Scientist: The target is bacterial L-ectoine synthase, with this sequence: MIVRYAEQEVNGPNYSTFETGTSLRLLTRVDGVGFSFHDTHLLANSTLNLWYKNHIEANYIIEGEGELENLETGEVFPVRPGFMYTLDKNDRHQMRTTTAMRIICVFTPALVGSEKHDQDGSYPLL

The starting nanobody, numbered sequentially along its chain, is: QVQLVESGGGLVQAGGSLRLSCAASGSISSFKFIGWYRQAPGKQRELVAAIPSGVYTAYADSVKGRFTLSRDNAKNTVYLQMNSLKPEDTAVYYCNVSSRRNYWGQGTQVTVSS

Predicted complex (target, then binder):
């Protein structure tokens, strides 16, 4: 059993800050469970261009509203609490927040915890 | 509409301390994201410290252990305590609150001399 409180993890190596928000990695590769688990917060009125070439990511929206665009097909999905989406085919996508947003993110293979997005919006394999 | 006014910037020698304040014209207790950003000349604006949902405070790697974000909801004020300042901390510091909209202050200059 692994138990963590977010306020005890923010001073460790397992969080990342970026222009549009934060990502706290509550499970990482050293935990040995096959995936990482992230608590991500985004500012209102933000645009993120993302392309996970090395990972599958599942996302669950806890708070906030916006739009998700599949940049390969042009399809646009309304984003609201209870919305789930999974990038299972290395899908290029854009997240556009209308309000501040909180997202639970799951990655496989697991992140080490120190990764930052590269210029393409991917995480490198470490 | 919320207005944010930063204060407490100035010139300080390396190793020194400053405390930034951000006074809000309305209640900040309902905002989902409260933070401080900075922008050095010729660089992109970066997040320094944030309270993303009131559960914990997140810090940029470059300021961990040196900076402390706090807030006083009764005064609608957000603080950034900056200790062990380095020349690399020289920037304009902006207060931000976010929920349905982003609100930004006008900024306060922090200059750290070597």
């Amino acid at each position: 059993m692994i138990v963590r409180y977010a306020e005890q993890e923010v001073n460790g190596p397992n969080y990342s800050t970026f222009e549009t928000g934060t990502s706290l990695r509550l499970l990482t590769r050293v935990d040995g469970v096959g995936f990482s688990f992230h608590d991500t917060h985004l500012l209102a009125n933000s645009t993120l261009n993302l392309w996970y070439k090395n990972h599958i990511e599942a996302n669950y929206i806890i708070e906030g509203e916006g739009e998700l665009e599949n940049l390969e097909t042009g399809e646009v999905f309304p984003v609201r609490p209870g919305f789930m989406y999974t990038l299972d085919k290395n899908d290029r996508h854009q997240m556009r927040t209308t309000t501040a947003m909180r997202i639970i993110c799951v990655f496989t293979p697991a992140l080490v915890g120190s990764e930052k997005h590269d210029q393409d919006g991917s995480y490198p394999l470490l | 509409q919320v207005q944010l006014v930063e204060s407490g910037g100035g010139l300080v020698q390396a190793g020194g301390s400053l405390r930034l304040s951000c006074a809000a014209s309305g209640s900040i207790s309902s905002f989902k994201f409260i933070g401080w950003y900075r922008q050095a000349p010729g660089k992109q604006r970066e997040l320094v410290a944030a309270i993303p949902s009131g559960v914990y405070t997140a810090y940029a790697d470059s300021v961990k252990g040196r900076f402390t974000l706090s807030r006083d909801n009764a005064k609608n004020t957000v603080y950034l305590q900056m200790n062990s300042l380095k020349p690399e901390d020289t920037a304009v510091y902006y207060c931000n609150v976010s929920s349905r909209r982003n609100y930004w202050g006008q900024g306060t200059q922090v200059t750290v001399s070597s």

Colleague: Every structure, and every gain, loss or neutral effect, is a computational estimate rather than a measurement.

Scientist: What does Y59I do in the binder's CDR2?

Colleague: It is predicted to bind better and becomes the incumbent. The starting nanobody has no reliable docking arrangement, whereas Ile59 hydrogen-bonds through its backbone to target Tyr15. A β-branched side chain may favor a suitable backbone shape, though the bond itself doesn't require isoleucine.

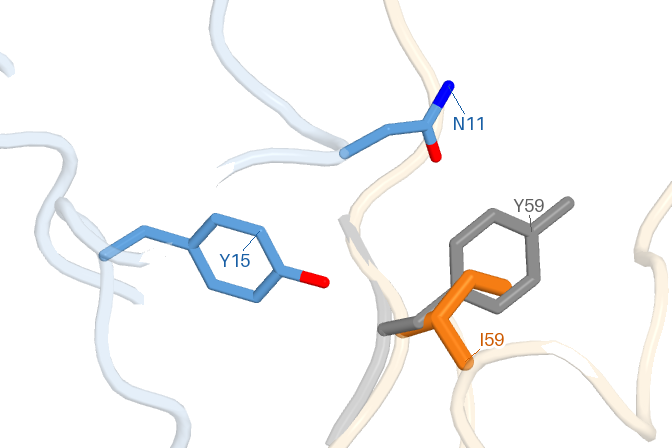
Y59I near target Asn11 and Tyr15, with the old side chain gray, the new one orange and target residues blue. Only one of the repeated predictions is pictured each time, with dashes for its possible hydrogen bonds; the text goes by what most predictions agree on, which may be fewer bonds.

Scientist: And Y56W, in the same loop?

Colleague: That design underperforms in silico. Tyr56 rests against target Ala6, Glu7, Val10 and Leu24, but with tryptophan the model cannot place the binder confidently. The larger ring may not fit, so tyrosine stays.

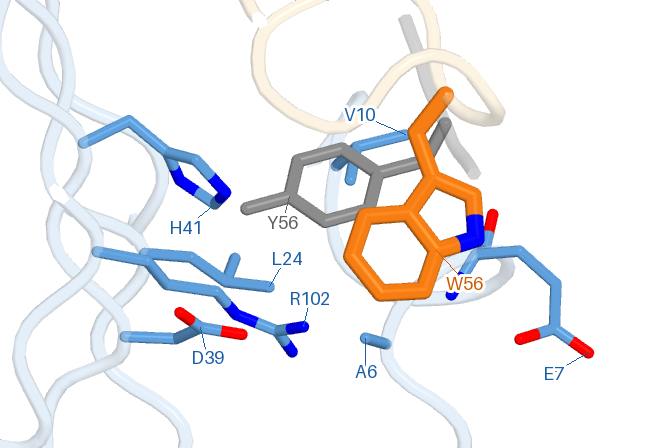
Y56W with target Ala6, Glu7, Val10 and Leu24.

Scientist: What about its neighbor, with V55L?

Colleague: It is predicted to bind far better, and we carry it forward. Val55 only grazes target Glu7, while leucine also brushes Ala6, Asp39, His41 and Arg102. These contacts are faint for such a gain, but the longer side chain plausibly fills a gap.

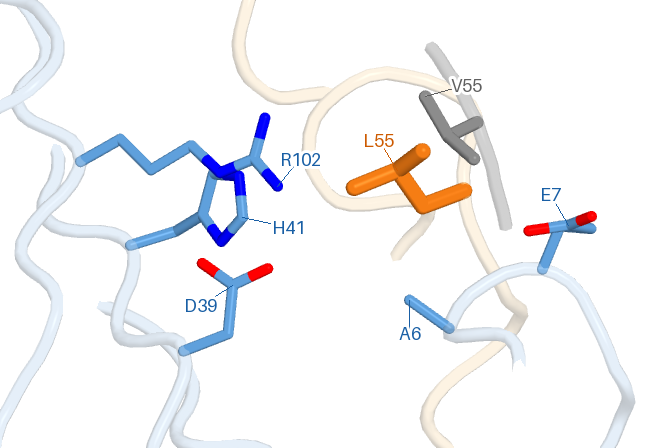
V55L with target Ala6, Glu7, Asp39, His41 and Arg102.

Scientist: How does I59M compare?

Colleague: The mutation is predicted to be tolerated, with no real gain, so Ile59 remains. Methionine makes the same backbone bond to target Tyr15, which suggests that β-branching is not essential.

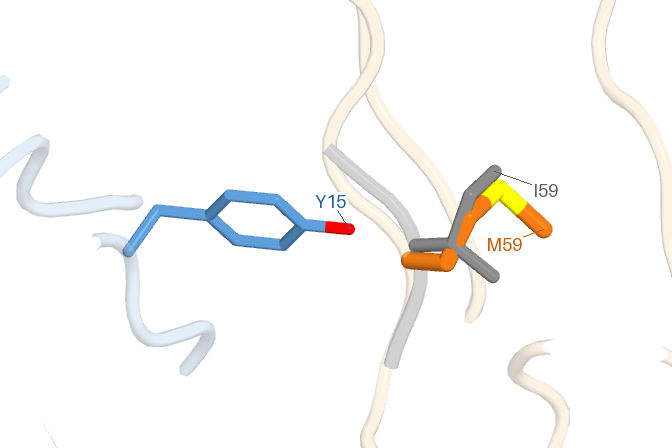
I59M beside target Tyr15.

Scientist: Does reversing a CDR3 charge with R101E matter?

Colleague: Predicted binding is about the same, and the incumbent stands. Arginine and glutamate both just skim target Ala44, so this position probably lies too near the edge for its charge to count.

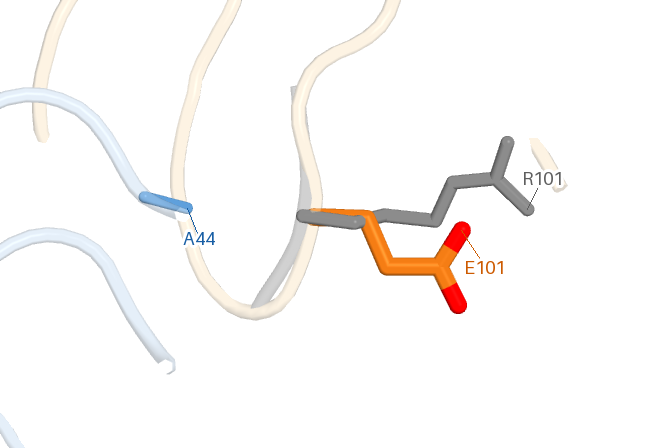
R101E beside target Ala44.

Scientist: What happens with K32Y in CDR1?

Colleague: It comes out level in silico and isn't adopted. Lys32 lies against target Glu63 and Ala100, forming a salt bridge with the glutamate. Tyrosine touches both without the bridge, so that charge pair seems dispensable.

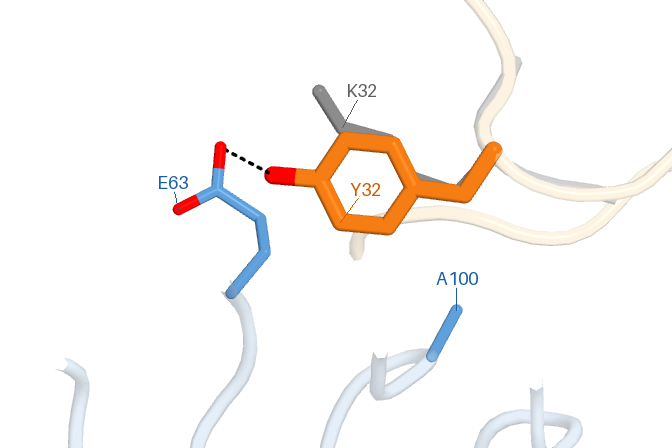
K32Y with target Glu63 and Ala100.

Scientist: And S98E together with N102I, both in CDR3?

Colleague: The pair is predicted to be severely damaging and is dropped. Ser98 sits against target Leu43, Asn102 against Ala44, and both hydrogen-bond to the Ala44 backbone. The mutant has no dependable pose. Losing those polar links could explain it, but neither mutation can be singled out.

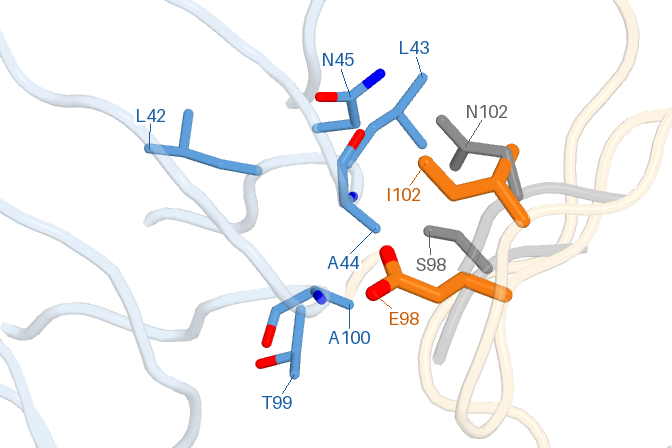
S98E and N102I overlaid on the incumbent's pose, near target Leu43, Ala44 and Asn45.

Scientist: Back in CDR2, what does S53Y give?

Colleague: A design predicted to bind worse, so serine stays. Ser53 nestles against target His41 and hydrogen-bonds to it. Tyrosine touches His41, Glu63 and Arg102 but loses the bond, and the wider contact apparently doesn't compensate.

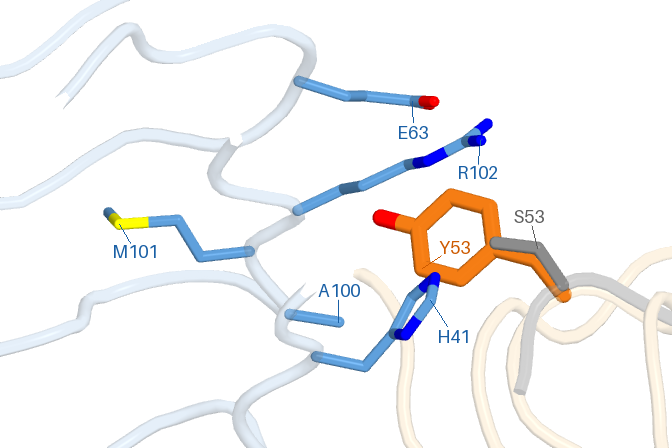
S53Y with target His41, Glu63 and Arg102.

Scientist: How does L55R fare?

Colleague: It underperforms badly in silico, and we keep leucine. Of the target residues Leu55 brushes, arginine retains only a slight touch on Glu7. It forms no salt bridge with Glu7 or Asp39, and target Arg102 may repel it.

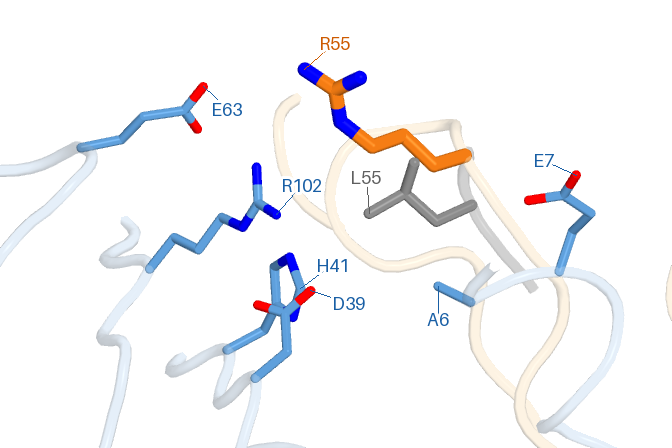
L55R with target Glu7, Asp39 and Arg102.

Scientist: What about I34L in CDR1 combined with R100E in CDR3?

Colleague: Together they are predicted to be advantageous, giving a new incumbent. Neither residue at 34 contacts the target steadily, and either residue at 100 only grazes target Ala44, Thr98 and Thr99. Binder Lys32 even loses its salt bridge to target Glu63. The contacts don't explain the gain, and neither mutation can take the credit alone.

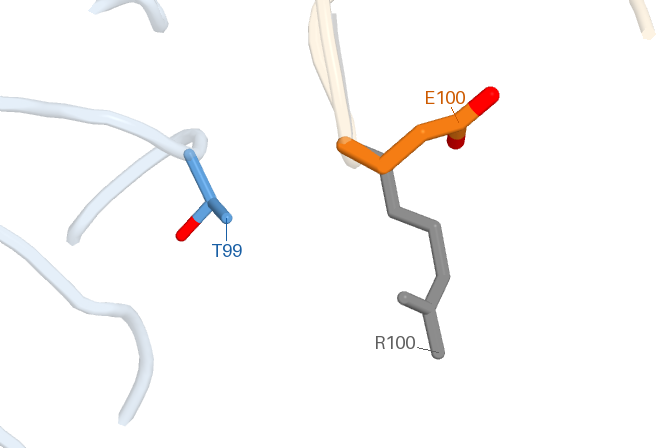
R100E, one of the two mutations, beside target Thr99.

Scientist: What is the effect of S53T?

Colleague: Predicted binding is far worse, so it is set aside. Threonine keeps serine's contact and hydrogen bond with target His41. Elsewhere the Lys32 bridge returns, binder Tyr37 gains packing on target Glu19, and binder Tyr56 trades target Tyr15 for Ala6, which Leu55 releases. The extra methyl may push the loop out of position.

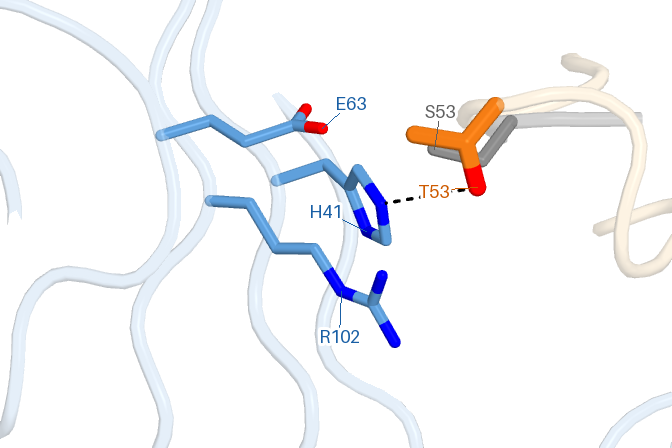
S53T with target His41, Glu63 and Arg102.

Scientist: And S53F?

Colleague: This design also falls far behind the incumbent in silico. The ring spreads over target His41, Glu63, Ala100, Met101 and Arg102, but cannot make serine's hydrogen bond, and binder Leu55 again leaves target Ala6. Taken with tyrosine and threonine, this suggests the site needs a very small polar residue.

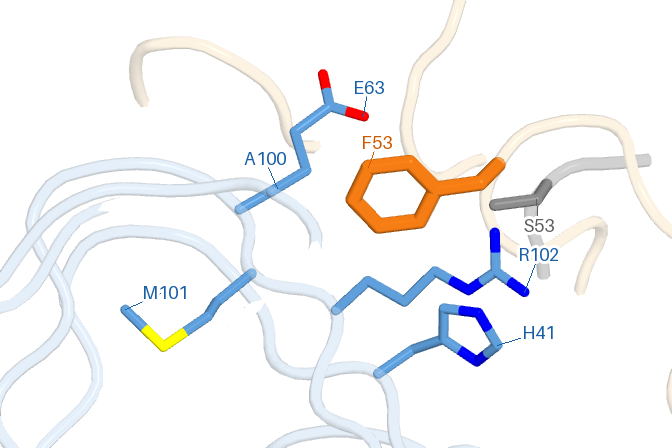
S53F with target His41, Glu63, Ala100, Met101 and Arg102.

Scientist: What does L55W do?

Colleague: It is predicted to bind worse and isn't kept. In this incumbent, Leu55 sits against Ala6 in a target helix. Tryptophan holds that contact and adds target Arg102, but binder Tyr37 loses target Leu43. The bulk may tilt the nanobody.

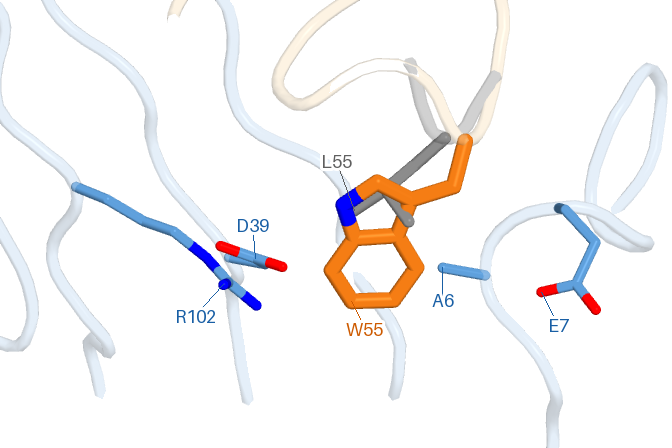
L55W with target Ala6, Glu7, Asp39 and Arg102.

Scientist: How about S98F with S99Q in CDR3?

Colleague: That combination is predicted to be very damaging, leaving the incumbent in place. Ser98 holds the target's Leu43–Ala44 loop, and Ser99 makes a backbone-to-backbone hydrogen bond with target Ala100. With both enlarged, no convincing pose emerges. Crowding is plausible, though the two effects can't be separated.

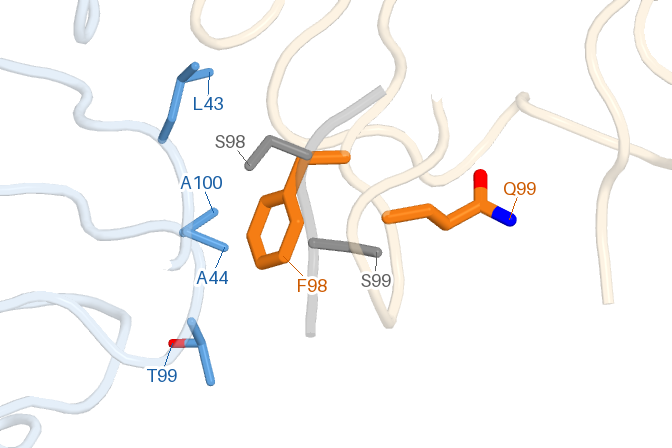
S98F and S99Q overlaid on the incumbent's pose, near target Leu43, Ala44, Thr99 and Ala100.

Scientist: What if position 55 shrinks, with L55A?

Colleague: The design is predicted to bind much worse, so leucine remains. Alanine loses target Ala6 and has no steady partner. Binder Tyr56 picks up target Ala6 and Glu7, and binder Ser53 stops packing on target His41, though it gains a backbone bond there. Like valine, alanine seems too short.

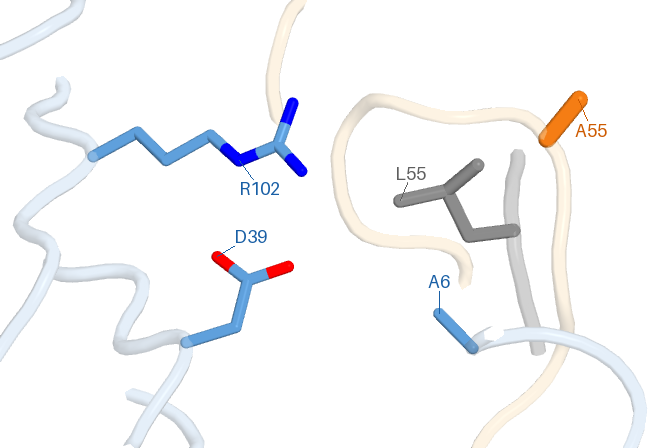
L55A with target Ala6, Asp39 and Arg102.

Scientist: And P52H, also in CDR2?

Colleague: It underperforms heavily in silico, and proline stays. Both residues lie against target Thr22 and His41, and histidine adds hydrogen bonds to Tyr15 and His41. But binder Ser53 loses its bond to His41, Tyr37 its bond to the target Glu19 backbone, and Phe33 its contact with target Gly21. Compact, rigid proline probably keeps its neighbors aligned.

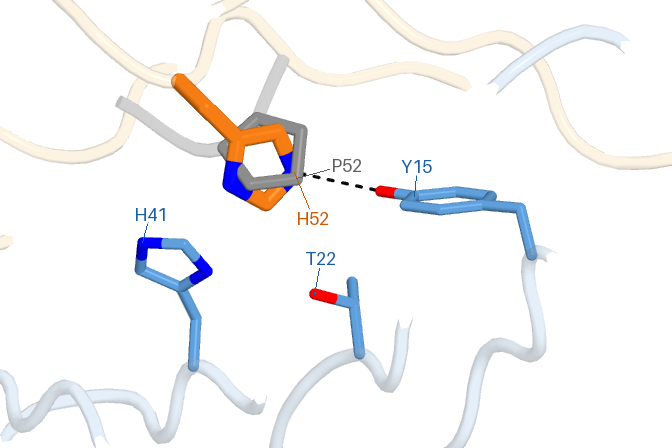
P52H with target Tyr15, Thr22 and His41.

Scientist: What comes of pairing Y56I with N102I?

Colleague: Far worse predicted binding, so neither is adopted. Tyr56 now lies against target Tyr15 and Leu24, while Asn102 bonds to the target Ala44 backbone. Isoleucine offers neither a flat ring nor a polar amide, and the pose becomes uncertain. Either loss could be responsible.

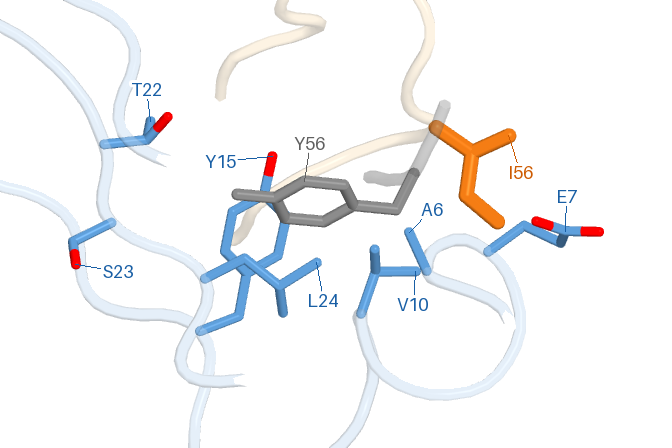
Y56I, one of the two mutations, with target Ala6, Val10, Tyr15 and Leu24.

Scientist: And I59V with R101K?

Colleague: They are predicted to be tolerated, with little change, so the incumbent holds. Val59 preserves the backbone bond to target Tyr15, and Lys101 skims target Ala44 as arginine does. Neither contact appears to need a particular side chain.

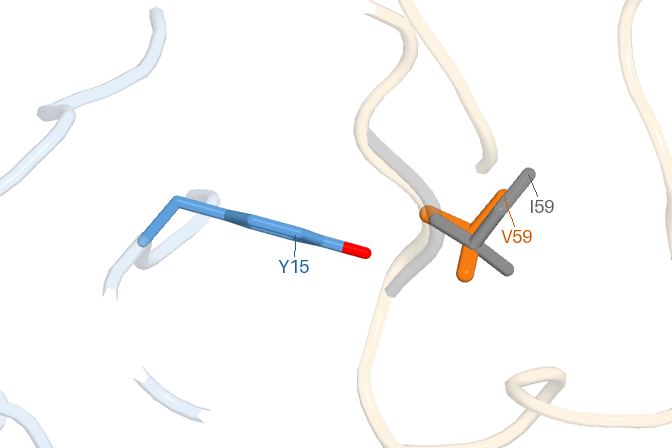
I59V, one of the two mutations, beside target Tyr15.

Scientist: Which design is best overall?

Colleague: The one carrying Y59I, V55L, I34L and R100E, which has a confident modelled interface and is predicted to bind far better than the start: QVQLVESGGGLVQAGGSLRLSCAASGSISSFKFLGWYRQAPGKQRELVAAIPSGLYTAIADSVKGRFTLSRDNAKNTVYLQMNSLKPEDTAVYYCNVSSERNYWGQGTQVTVSS

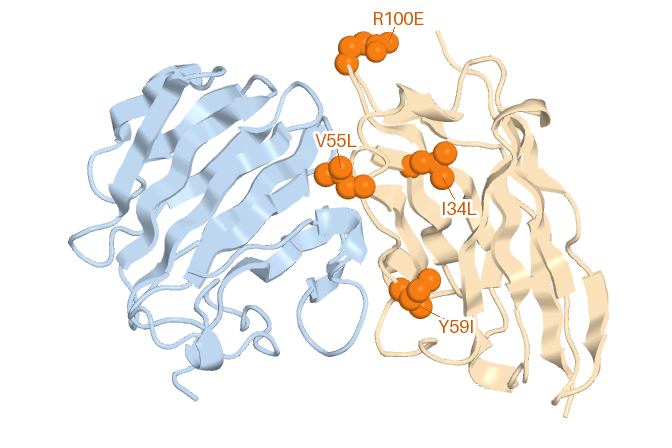
The final complex, with the target pale blue, the binder pale orange and side chains that differ from the start as orange spheres.

Scientist: So what does this target want from a binder?

Colleague: The predictions favor a closely fitted CDR2. Pro52 lies against target Thr22 and His41, and little Ser53 hydrogen-bonds to His41. Position 55 prefers a medium-sized hydrophobe, leucine, against target Ala6, and Tyr56 covers target Tyr15 and Leu24. Position 59 bonds to Tyr15 through its backbone and accepts isoleucine, methionine or valine.

In CDR3, they favor keeping polar Ser98 and Asn102 bonded to the target Ala44 backbone, and Ser99 paired with target Ala100, though that evidence comes from double mutations. Binder Phe33 covers target Gly21, Thr22, His41 and Leu43. Framework residues Tyr37, Leu47 and Lys64 add contacts with target Glu19, Thr17 and Tyr15 respectively, but these four binder positions are untested.

Charge at binder positions 32 and 101 seems to matter little. The predictions argue against enlarging 52, 53 or 56, against short, charged or very bulky residues at 55, and against adding contacts at the expense of the existing fit.